# Antibody Fv variants against sulfur carrier protein ThiS

The target is sulfur carrier protein ThiS from Alphaproteobacteria.

Target sequence (residues carry no prefix): MSATISVNGLQKAATATTVFDLLREESIDPGARFLAVAINGTVVPRSKWDGAQINPGDDIEIVSAAPGG

Starting Fv (heavy chain H: and light chain L:, each numbered sequentially): VH: EVQLVQSGAEVKKPGESLKISCKGSGYTFTLYKIGWVRQMPGKGLEWMGYITVDSGLPRYSEKFKVQVTISADKSISTAYLQWSSLKASDTAMYYCARYDQLPFLSSALAVWGQGTLVTVSS VL: DIVMTQTPLSLSVTPGQPASISCRSSQSVENEFGINYLHWYLQKPGQSPQLLIYEASNRFSGVPDRFSGSGSGTDFTLKISRVEAEDVGVYYCMQKYQAPTTFGQGTKVEIK

The predicted pose of the binder on its target:
Amino acid sequence: MSATISVNGLQKAATATTVFDLLREESIDPGARFLAVAINGTVVPRSKWDGAQINPGDDIEIVSAAPGG
Amino acid sequence: EVQLVQSGAEVKKPGESLKISCKGSGYTFTLYKIGWVRQMPGKGLEWMGYITVDSGLPRYSEKFKVQVTISADKSISTAYLQWSSLKASDTAMYYCARYDQLPFLSSALAVWGQGTLVTVSS
Amino acid sequence: DIVMTQTPLSLSVTPGQPASISCRSSQSVENEFGINYLHWYLQKPGQSPQLLIYEASNRFSGVPDRFSGSGSGTDFTLKISRVEAEDVGVYYCMQKYQAPTTFGQGTKVEIK
């Protein structure tokens, strides 16, 4: 599909197929600490990122939170 | 002040269409998601879905995804909930609410509209 | 779907006395960092819901300190240390760990 996804509220072409692929496209180190990902409002834990599929129309949120505050 | 102002109460007949609105002010509308919550008379809160305003992409609860359309017009800072053919069972209070961003994607519905009462009766 | 179960469904409280509401989720709503995706709302009579507690235990801005939240994983509690007349209404827990977002059935709090 040449459809789109949403990443942190911004429209993006649907090119990545897994969470790891998307993190790479966004230049985000998948080994970064305190990194959270959700697909369509469901939190996807780090252990599932290599198998978590991204499909056209998906709403993806990626956030990094500083520890302690 | 951050506000969500909803359109006024509606009295409709079964089979009629309806589009209700939720206008945001006091903040950058496109930076937030807008959710819709139904409350049937005397009942609890039911999450219907949300829209990511900037992308225009809605997501629906399975219960509601064929029953309603969620949309937004970011040029006028407004989100919409709409029915193509109302049923008596659609009689309810409908709230829009803005998700506030919290750490680790724990987002909460922190700002609520005043509600739109929709009454569908013959 | 994660089912949120509140107990009791109705509570009648003498003014100035404490109140306690339980919320149990059918699955853990806690992430790998210990963050609980559990929020509490109050809907006063004739009003929109308002956020009271976010992430299980944090009071939202403007919420009086007589409200407190606790718990983790699947078991959560909202406490009101001294119930006032303005605290009447229906209290809901809500999870946002897994789509669809789900609410508890609500706990109606009344003054007797």
């Amino acid at each position: 599909m040449s459809a789109t996804i949403s990443v942190n509220g911004l429209q993006k072409a649907a090119t990545a197929t897994t969470v790891f692929d998307l993190l790479r496209e966004e230049s985000i180190d998948p080994g970064a600490r305190f990194l959270a990902v959700a697909i369509n409002g469901t939190v996807v834990p780090r252990s599932k990122w290599d198998g978590a599929q991204i499909n056209p129309g998906d709403d993806i949120e990626i956030v990094s939170a500083a520890p302690g505050g | 002040e951050v506000q969500l102002v909803q359109s006024g109460a509606e009295v409709k007949k079964p089979g009629e269409s309806l589009k209700i609105s939720c206008k945001g002010s006091g903040y950058t509308f496109t930076l937030y998601k807008i959710g819709w919550v139904r409350q049937m008379p005397g009942k609890g809160l039911e999450w219907m879905g949300y829209i990511t305003v900037d992308s225009g992409l809605p997501r629906y609860s399975e219960k509601f995804k064929v029953q309603v359309t969620i949309s937004a017009d970011k040029s006028i800072s407004t989100a919409y909930l709409q029915w193509s053919s109302l049923k008596a069972s659609d009689t309810a209070m409908y709230y829009c609410a803005r998700y506030d961003q919290l750490p680790f994607l724990s987002s909460a519905l922190a700002v609520w509209g005043q509600g739109t009462l929709v009454t569908v009766s013959s | 779907d994660i089912v949120m179960t509140q107990t009791p469904l109705s509570l009648s409280v003498t003014p100035g006395q404490p109140a306690s509401i339980s919320c149990r989720s059918s699955q853990s709503v806690e992430n790998e960092f210990g963050i609980n995706y559990l929020h509490w709302y109050l809907q006063k009579p004739g009003q929109s819901p308002q956020l009271l507690i976010y992430e299980a235990s944090n009071r939202f801005s403007g919420v009086p300190d007589r409200f407190s939240g606790s718990g983790s994983g699947t078991d959560f509690t909202l406490k009101i240390s001294r119930v006032e007349a303005e605290d009447v209404g229906v209290y809901y827990c809500m999870q946002k760990y897994q789509a669809p977002t789900t609410f508890g059935q609500g706990t109606k709090v009344e003054i007797k």

All structures and binding effects here are computed predictions, and experiments might show something different.

## 1. H:K33->E

H:K33->E ranks lower than the starting design, which remains the baseline. The lysine in CDR-H1 forms salt bridges with target D59 and E61, whereas the glutamate variant cannot be placed reliably. Reversing the charge probably turns attraction to this acidic patch into repulsion.

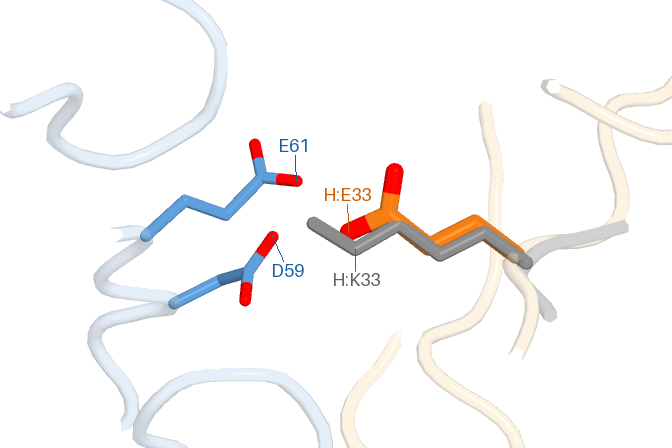
H:K33->E overlaid on the baseline pose near D59 and E61, with the old side chain in gray, the new one in orange and target residues in blue. Dashes in these pictures mark polar contacts in a single prediction; a bond that most other predictions lack is treated as absent in the text.

## 2. H:R59->N + L:E32->L + L:A99->L

The combination H:R59->N + L:E32->L + L:A99->L ranks lower and is dropped. In the baseline, H:R59 hydrogen-bonds to N40 and the G57 backbone, L:E32 grazes P45 and R46, and the L:A99 backbone hydrogen-bonds to T42. The variant has no dependable pose. Losing the arginine's reach is a plausible cause, but the edits cannot be separated.

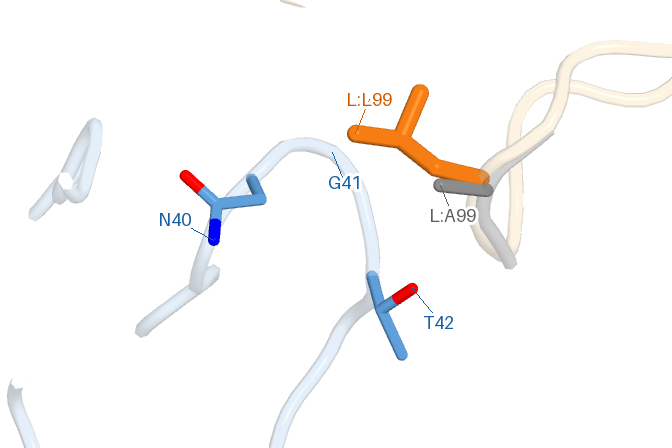
L:A99->L overlaid on the baseline pose beside target N40, G41 and T42.

## 3. H:Y50->S + H:L57->S + L:Q98->Y

With H:Y50->S + H:L57->S + L:Q98->Y, the design ranks lower, so the baseline stands. Beforehand, H:Y50 rests against D59 and hydrogen-bonds to it, H:L57 brushes S6, G57 and D58, and L:Q98 lies against T42. The variant's placement is too uncertain to assign contacts. Serine is probably too short to replace the tyrosine at D59, although any of the edits could contribute.

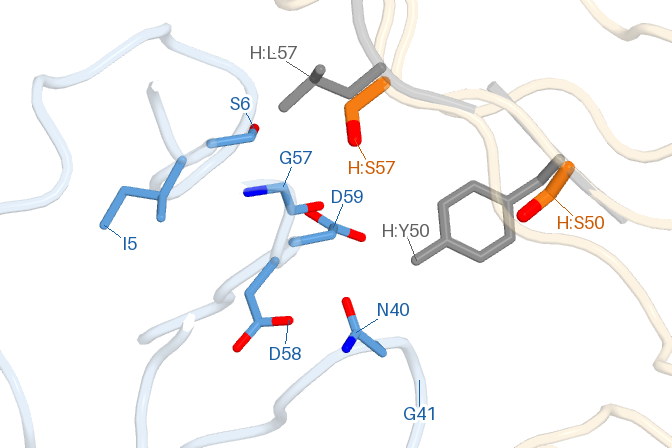
H:Y50->S + H:L57->S overlaid on the baseline pose near target S6, N40, G57, D58 and D59.

## 4. H:T52->V

H:T52->V ranks higher and becomes the baseline. The threonine in CDR-H2 only skims S6, G9 and D59, while valine sits against G9 and D59. Nearby, H:D54 gains contact with L10 and a hydrogen bond to the Q11 backbone, and H:L57 settles against G57. In CDR-H3, H:F104 loses A36 and H:L105 loses A38. Replacing a hydroxyl with a methyl seems to seat CDR-H2 more closely, outweighing those losses.

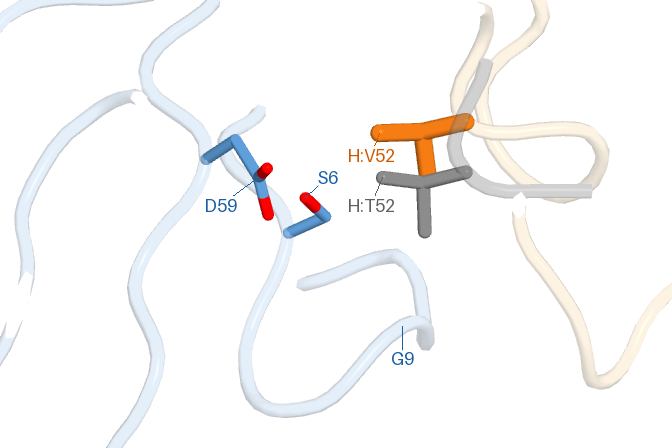
H:T52->V with target S6, G9 and D59.

## 5. L:Y97->F

L:Y97->F leaves the rank about the same and is not kept. Either residue at this CDR-L3 position contacts V43 and shares a backbone-to-backbone hydrogen bond with it. The tyrosine hydroxyl therefore appears dispensable.

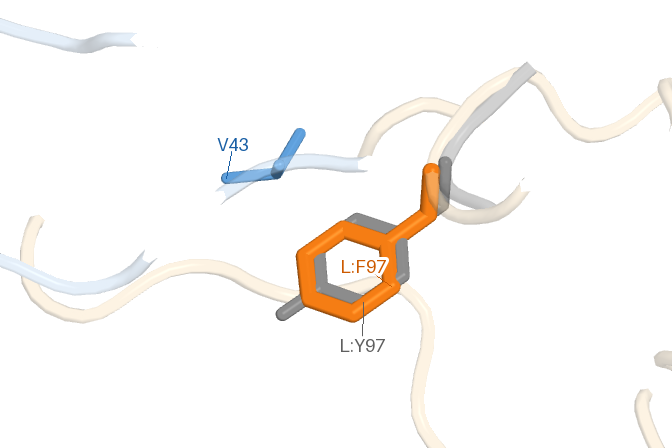
L:Y97->F beside target V43.

## 6. H:D54->N

The H:D54->N variant ranks about level with the baseline, which stays. Asparagine preserves the contact with L10 and the hydrogen bond to the Q11 backbone. At E61, H:K33 gains a contact and H:S107 loses a hydrogen bond. H:D54 seems to contribute through size and hydrogen bonding more than charge.

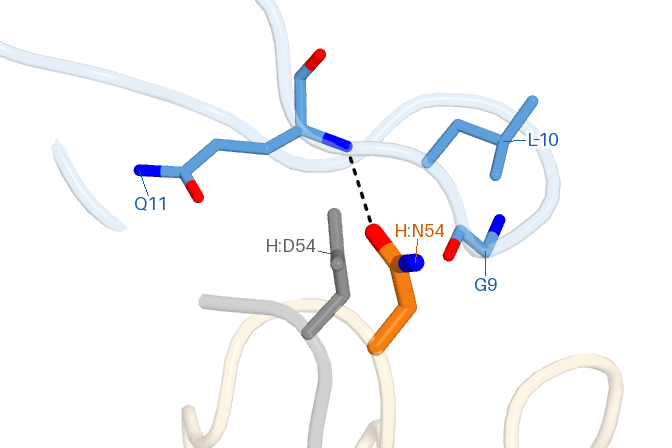
H:D54->N with target G9, L10 and Q11.

## 7. H:Q101->V + L:F33->M + L:A99->V

Together, H:Q101->V + L:F33->M + L:A99->V make little difference to the rank, and none is carried forward. H:Q101 grazes E61 and V63, and its replacement grazes only V63. L:M33 keeps the phenylalanine's contacts with F34 and L35 and adds A36. L:V99 retains the backbone hydrogen bond to T42 but trades the one to G41 for packing. L:E32 also loses P45. These changes may be individually minor or may cancel.

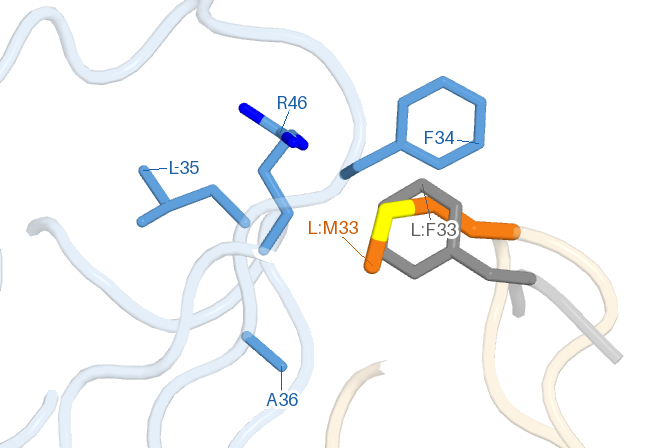
L:F33->M with target F34, L35, A36 and R46.

## 8. L:K96->R

L:K96->R ranks about the same, so the baseline keeps lysine. Both side chains form a salt bridge from CDR-L3 to E61, although the variant loses the bridge between H:R59 and D58. Either positive residue appears to suit this position.

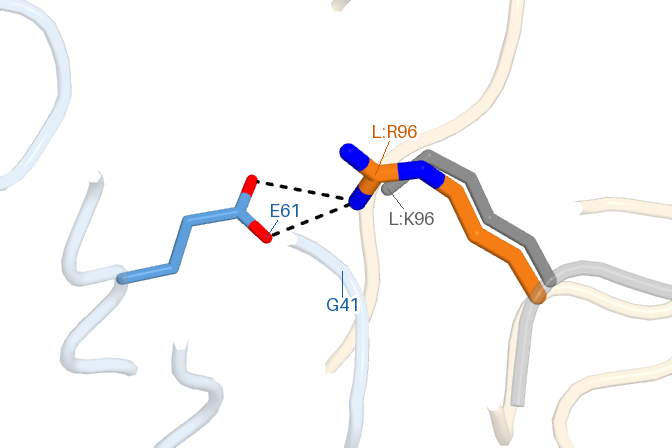
L:K96->R with target G41 and E61.

## 9. H:T30->Y + L:E32->D + L:I35->F

The design carrying H:T30->Y + L:E32->D + L:I35->F ranks higher, and all three edits enter the baseline. In CDR-H1, tyrosine lies against L10, where threonine only brushes G9 and L10. In CDR-L1, L:D32 preserves the P45 contact and the hydrogen bond to the R46 backbone, while L:F35 reaches F34 from a position previously without steady contact. The H:D54 backbone also gains a hydrogen bond to Q11, and L:F33 meets target R33. The new rings plausibly help by covering hydrophobic surface, but no edit is tested alone.

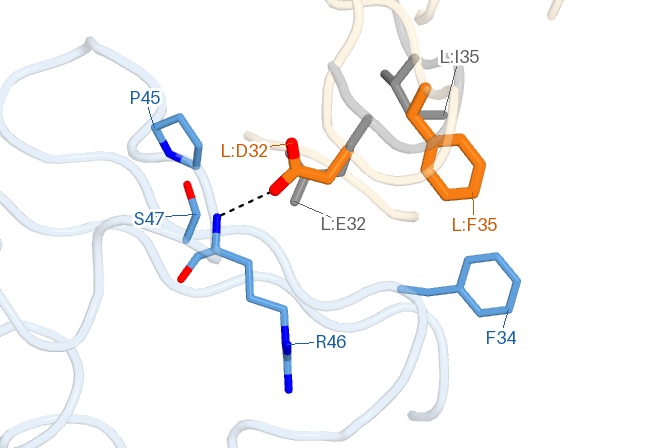
L:E32->D + L:I35->F with target F34, P45, R46 and S47.

## 10. H:D54->F

H:D54->F ranks far lower and is discarded. Aspartate contacts L10 and Q11 and forms hydrogen bonds with Q11. Phenylalanine touches G9 and L10 but makes none of those bonds. Its neighbors also disengage: H:Y30 and H:L31 lose L10, and H:S55 loses Q11. Since asparagine is tolerated, the site probably needs a small polar residue, and a bulky ring may push the surrounding loops away.

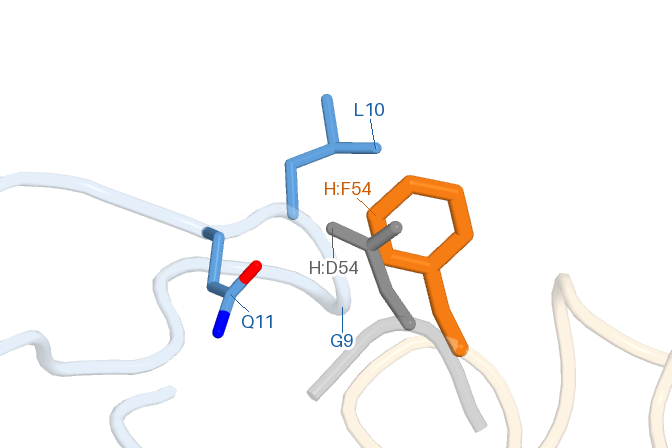
H:D54->F with target G9, L10 and Q11.

## 11. H:L105->I

After H:L105->I, the design ranks higher and replaces the baseline. Leucine in CDR-H3 makes only glancing contact with A36 and V63, whereas isoleucine rests on A65. L:F33 gains A36 and A65 while losing R33; L:D32 loses P45, and L:F35 loses F34. Branching closer to the backbone may improve the fit around A65, though this mix of gains and losses does not clearly explain the result.

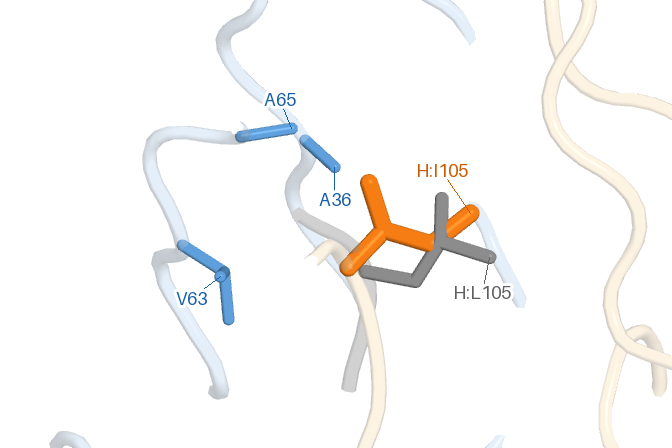
H:L105->I with target A36, V63 and A65.

## 12. H:Y50->N

H:Y50->N ranks lower, and tyrosine stays. Its packing and hydrogen bond with D59 disappear, leaving asparagine without a stable partner on the target. H:V52 gains S6, but H:I105 and L:F33 both lose A65. A short polar side chain apparently cannot span the gap to D59, which also fits the serine in trial 3.

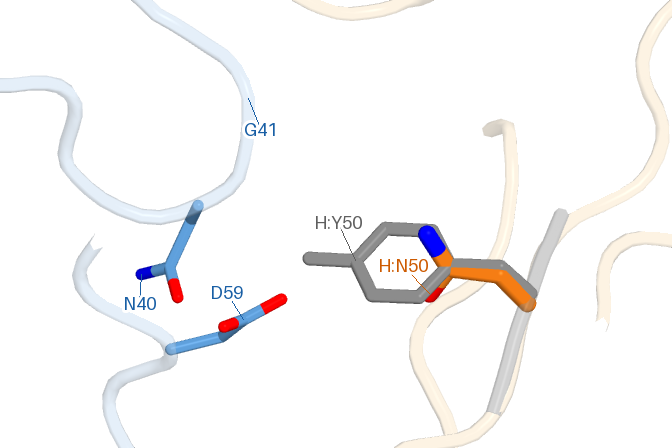
H:Y50->N with target N40, G41 and D59.

## 13. L:Y97->Q

The L:Y97->Q variant ranks far lower and is set aside. Glutamine keeps both the V43 contact and the backbone hydrogen bond, and the only loss is between L:F33 and A65. The contacts do not account for so large a drop. Because phenylalanine is tolerated, an aromatic ring may be needed to cover V43 or support the loop's shape.

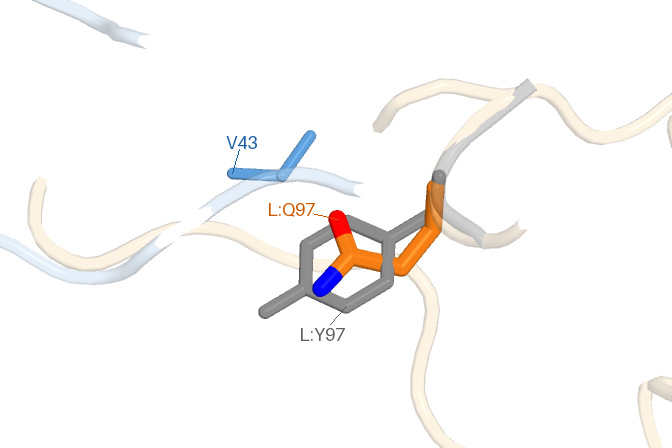
L:Y97->Q beside target V43.

## 14. H:S55->V

With H:S55->V, the design ranks lower, leaving the baseline unchanged. Serine in CDR-H2 contacts Q11, and valine contacts both Q11 and S6. Elsewhere, L:D32 regains P45 and L:F33 loses A65. The contacts offer no clear cause; a branched, nonpolar residue may fit this loop less well than a small polar one.

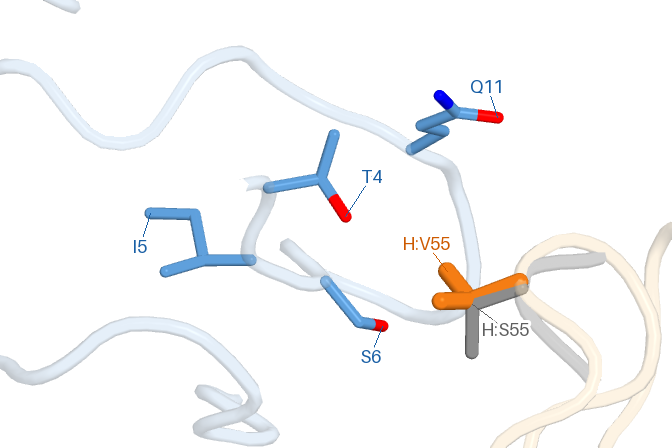
H:S55->V with target T4, I5, S6 and Q11.

## 15. H:Q101->Y

H:Q101->Y ranks higher and is carried forward. Glutamine in CDR-H3 merely skims V63, while tyrosine lies against N8 and E61 and hydrogen-bonds to the backbone of N8 and G9. H:S106 and the H:S107 backbone gain hydrogen bonds to E61, and H:K33 now presses against D59. A rigid ring with a polar tip seems to bridge a gap that neither glutamine nor the valine of trial 7 fills.

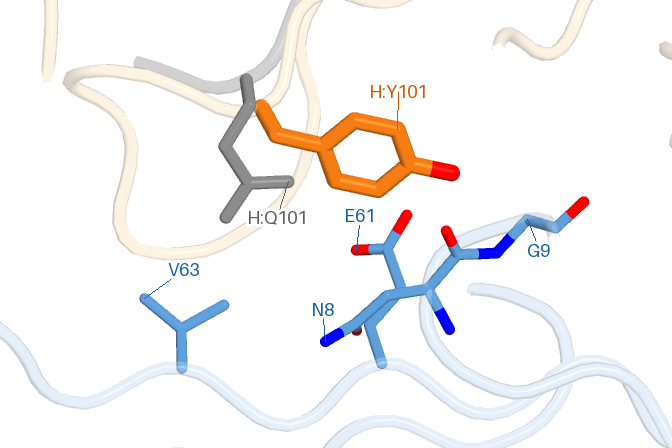
H:Q101->Y with target N8, G9, E61 and V63.

## 16. H:L57->S

The rank is essentially unchanged by H:L57->S, and leucine is retained. Leucine rests against G57, which serine hardly reaches, and H:D54 loses its packing against Q11 and its own backbone's hydrogen bond there. These interactions appear to matter little, suggesting that the drop in trial 3 owes more to the other edits, although the baseline differs.

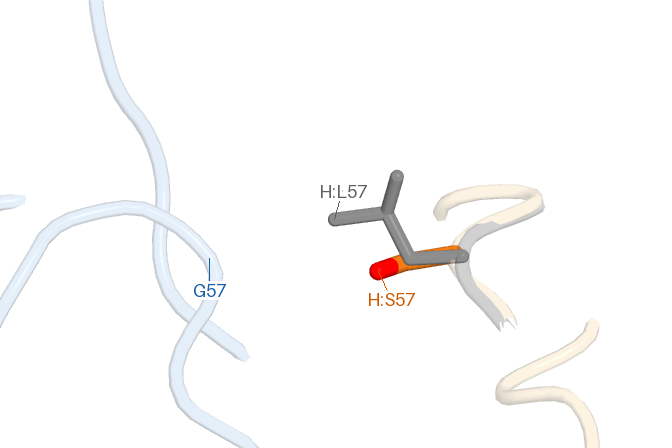
H:L57->S beside target G57.

## Final design and predicted preferences

The best design is that of trial 15, which ranks far higher than the start. It carries H:T30->Y + H:T52->V + H:Q101->Y + H:L105->I + L:E32->D + L:I35->F.

Final Fv: VH: EVQLVQSGAEVKKPGESLKISCKGSGYTFYLYKIGWVRQMPGKGLEWMGYIVVDSGLPRYSEKFKVQVTISADKSISTAYLQWSSLKASDTAMYYCARYDYLPFISSALAVWGQGTLVTVSS VL: DIVMTQTPLSLSVTPGQPASISCRSSQSVENDFGFNYLHWYLQKPGQSPQLLIYEASNRFSGVPDRFSGSGSGTDFTLKISRVEAEDVGVYYCMQKYQAPTTFGQGTKVEIK

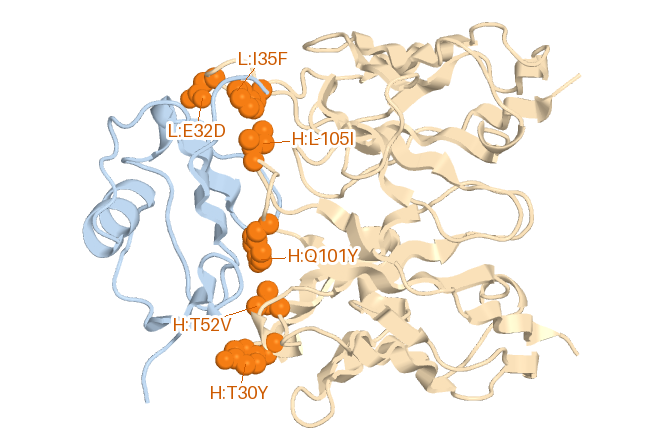
The final complex, with the target in pale blue, the binder in pale orange and side chains that differ from the start as orange spheres.

The predictions favor positive charges and hydrogen-bond donors facing the target's acidic D58, D59 and E61. H:K33, H:R59 and L:K96 supply the charge, with arginine also accepted in place of L:K96. Tyrosine's reach is favored at H:Y50, facing D59, and at H:Y101, which spans from E61 to the N8 and G9 backbone while H:S106 and H:S107 hydrogen-bond to E61.

Along G9, L10 and Q11, the predictions favor compact, nonpolar H:V52, aspartate or asparagine at H:54, and serine over valine at H:55. The target's hydrophobic patches are met by H:Y30 and H:L31 at L10, L:F33 at F34 to A36, and H:I105 and L:F35 at A65. V43 is best matched by tyrosine or phenylalanine at L:97, with the CDR-L3 backbone hydrogen-bonding along G41 to V43.

For predicted binding, the changes to avoid are a negative charge at H:33, a short side chain at H:50, nonpolar bulk at H:54 or H:55, and loss of the aromatic ring at L:97.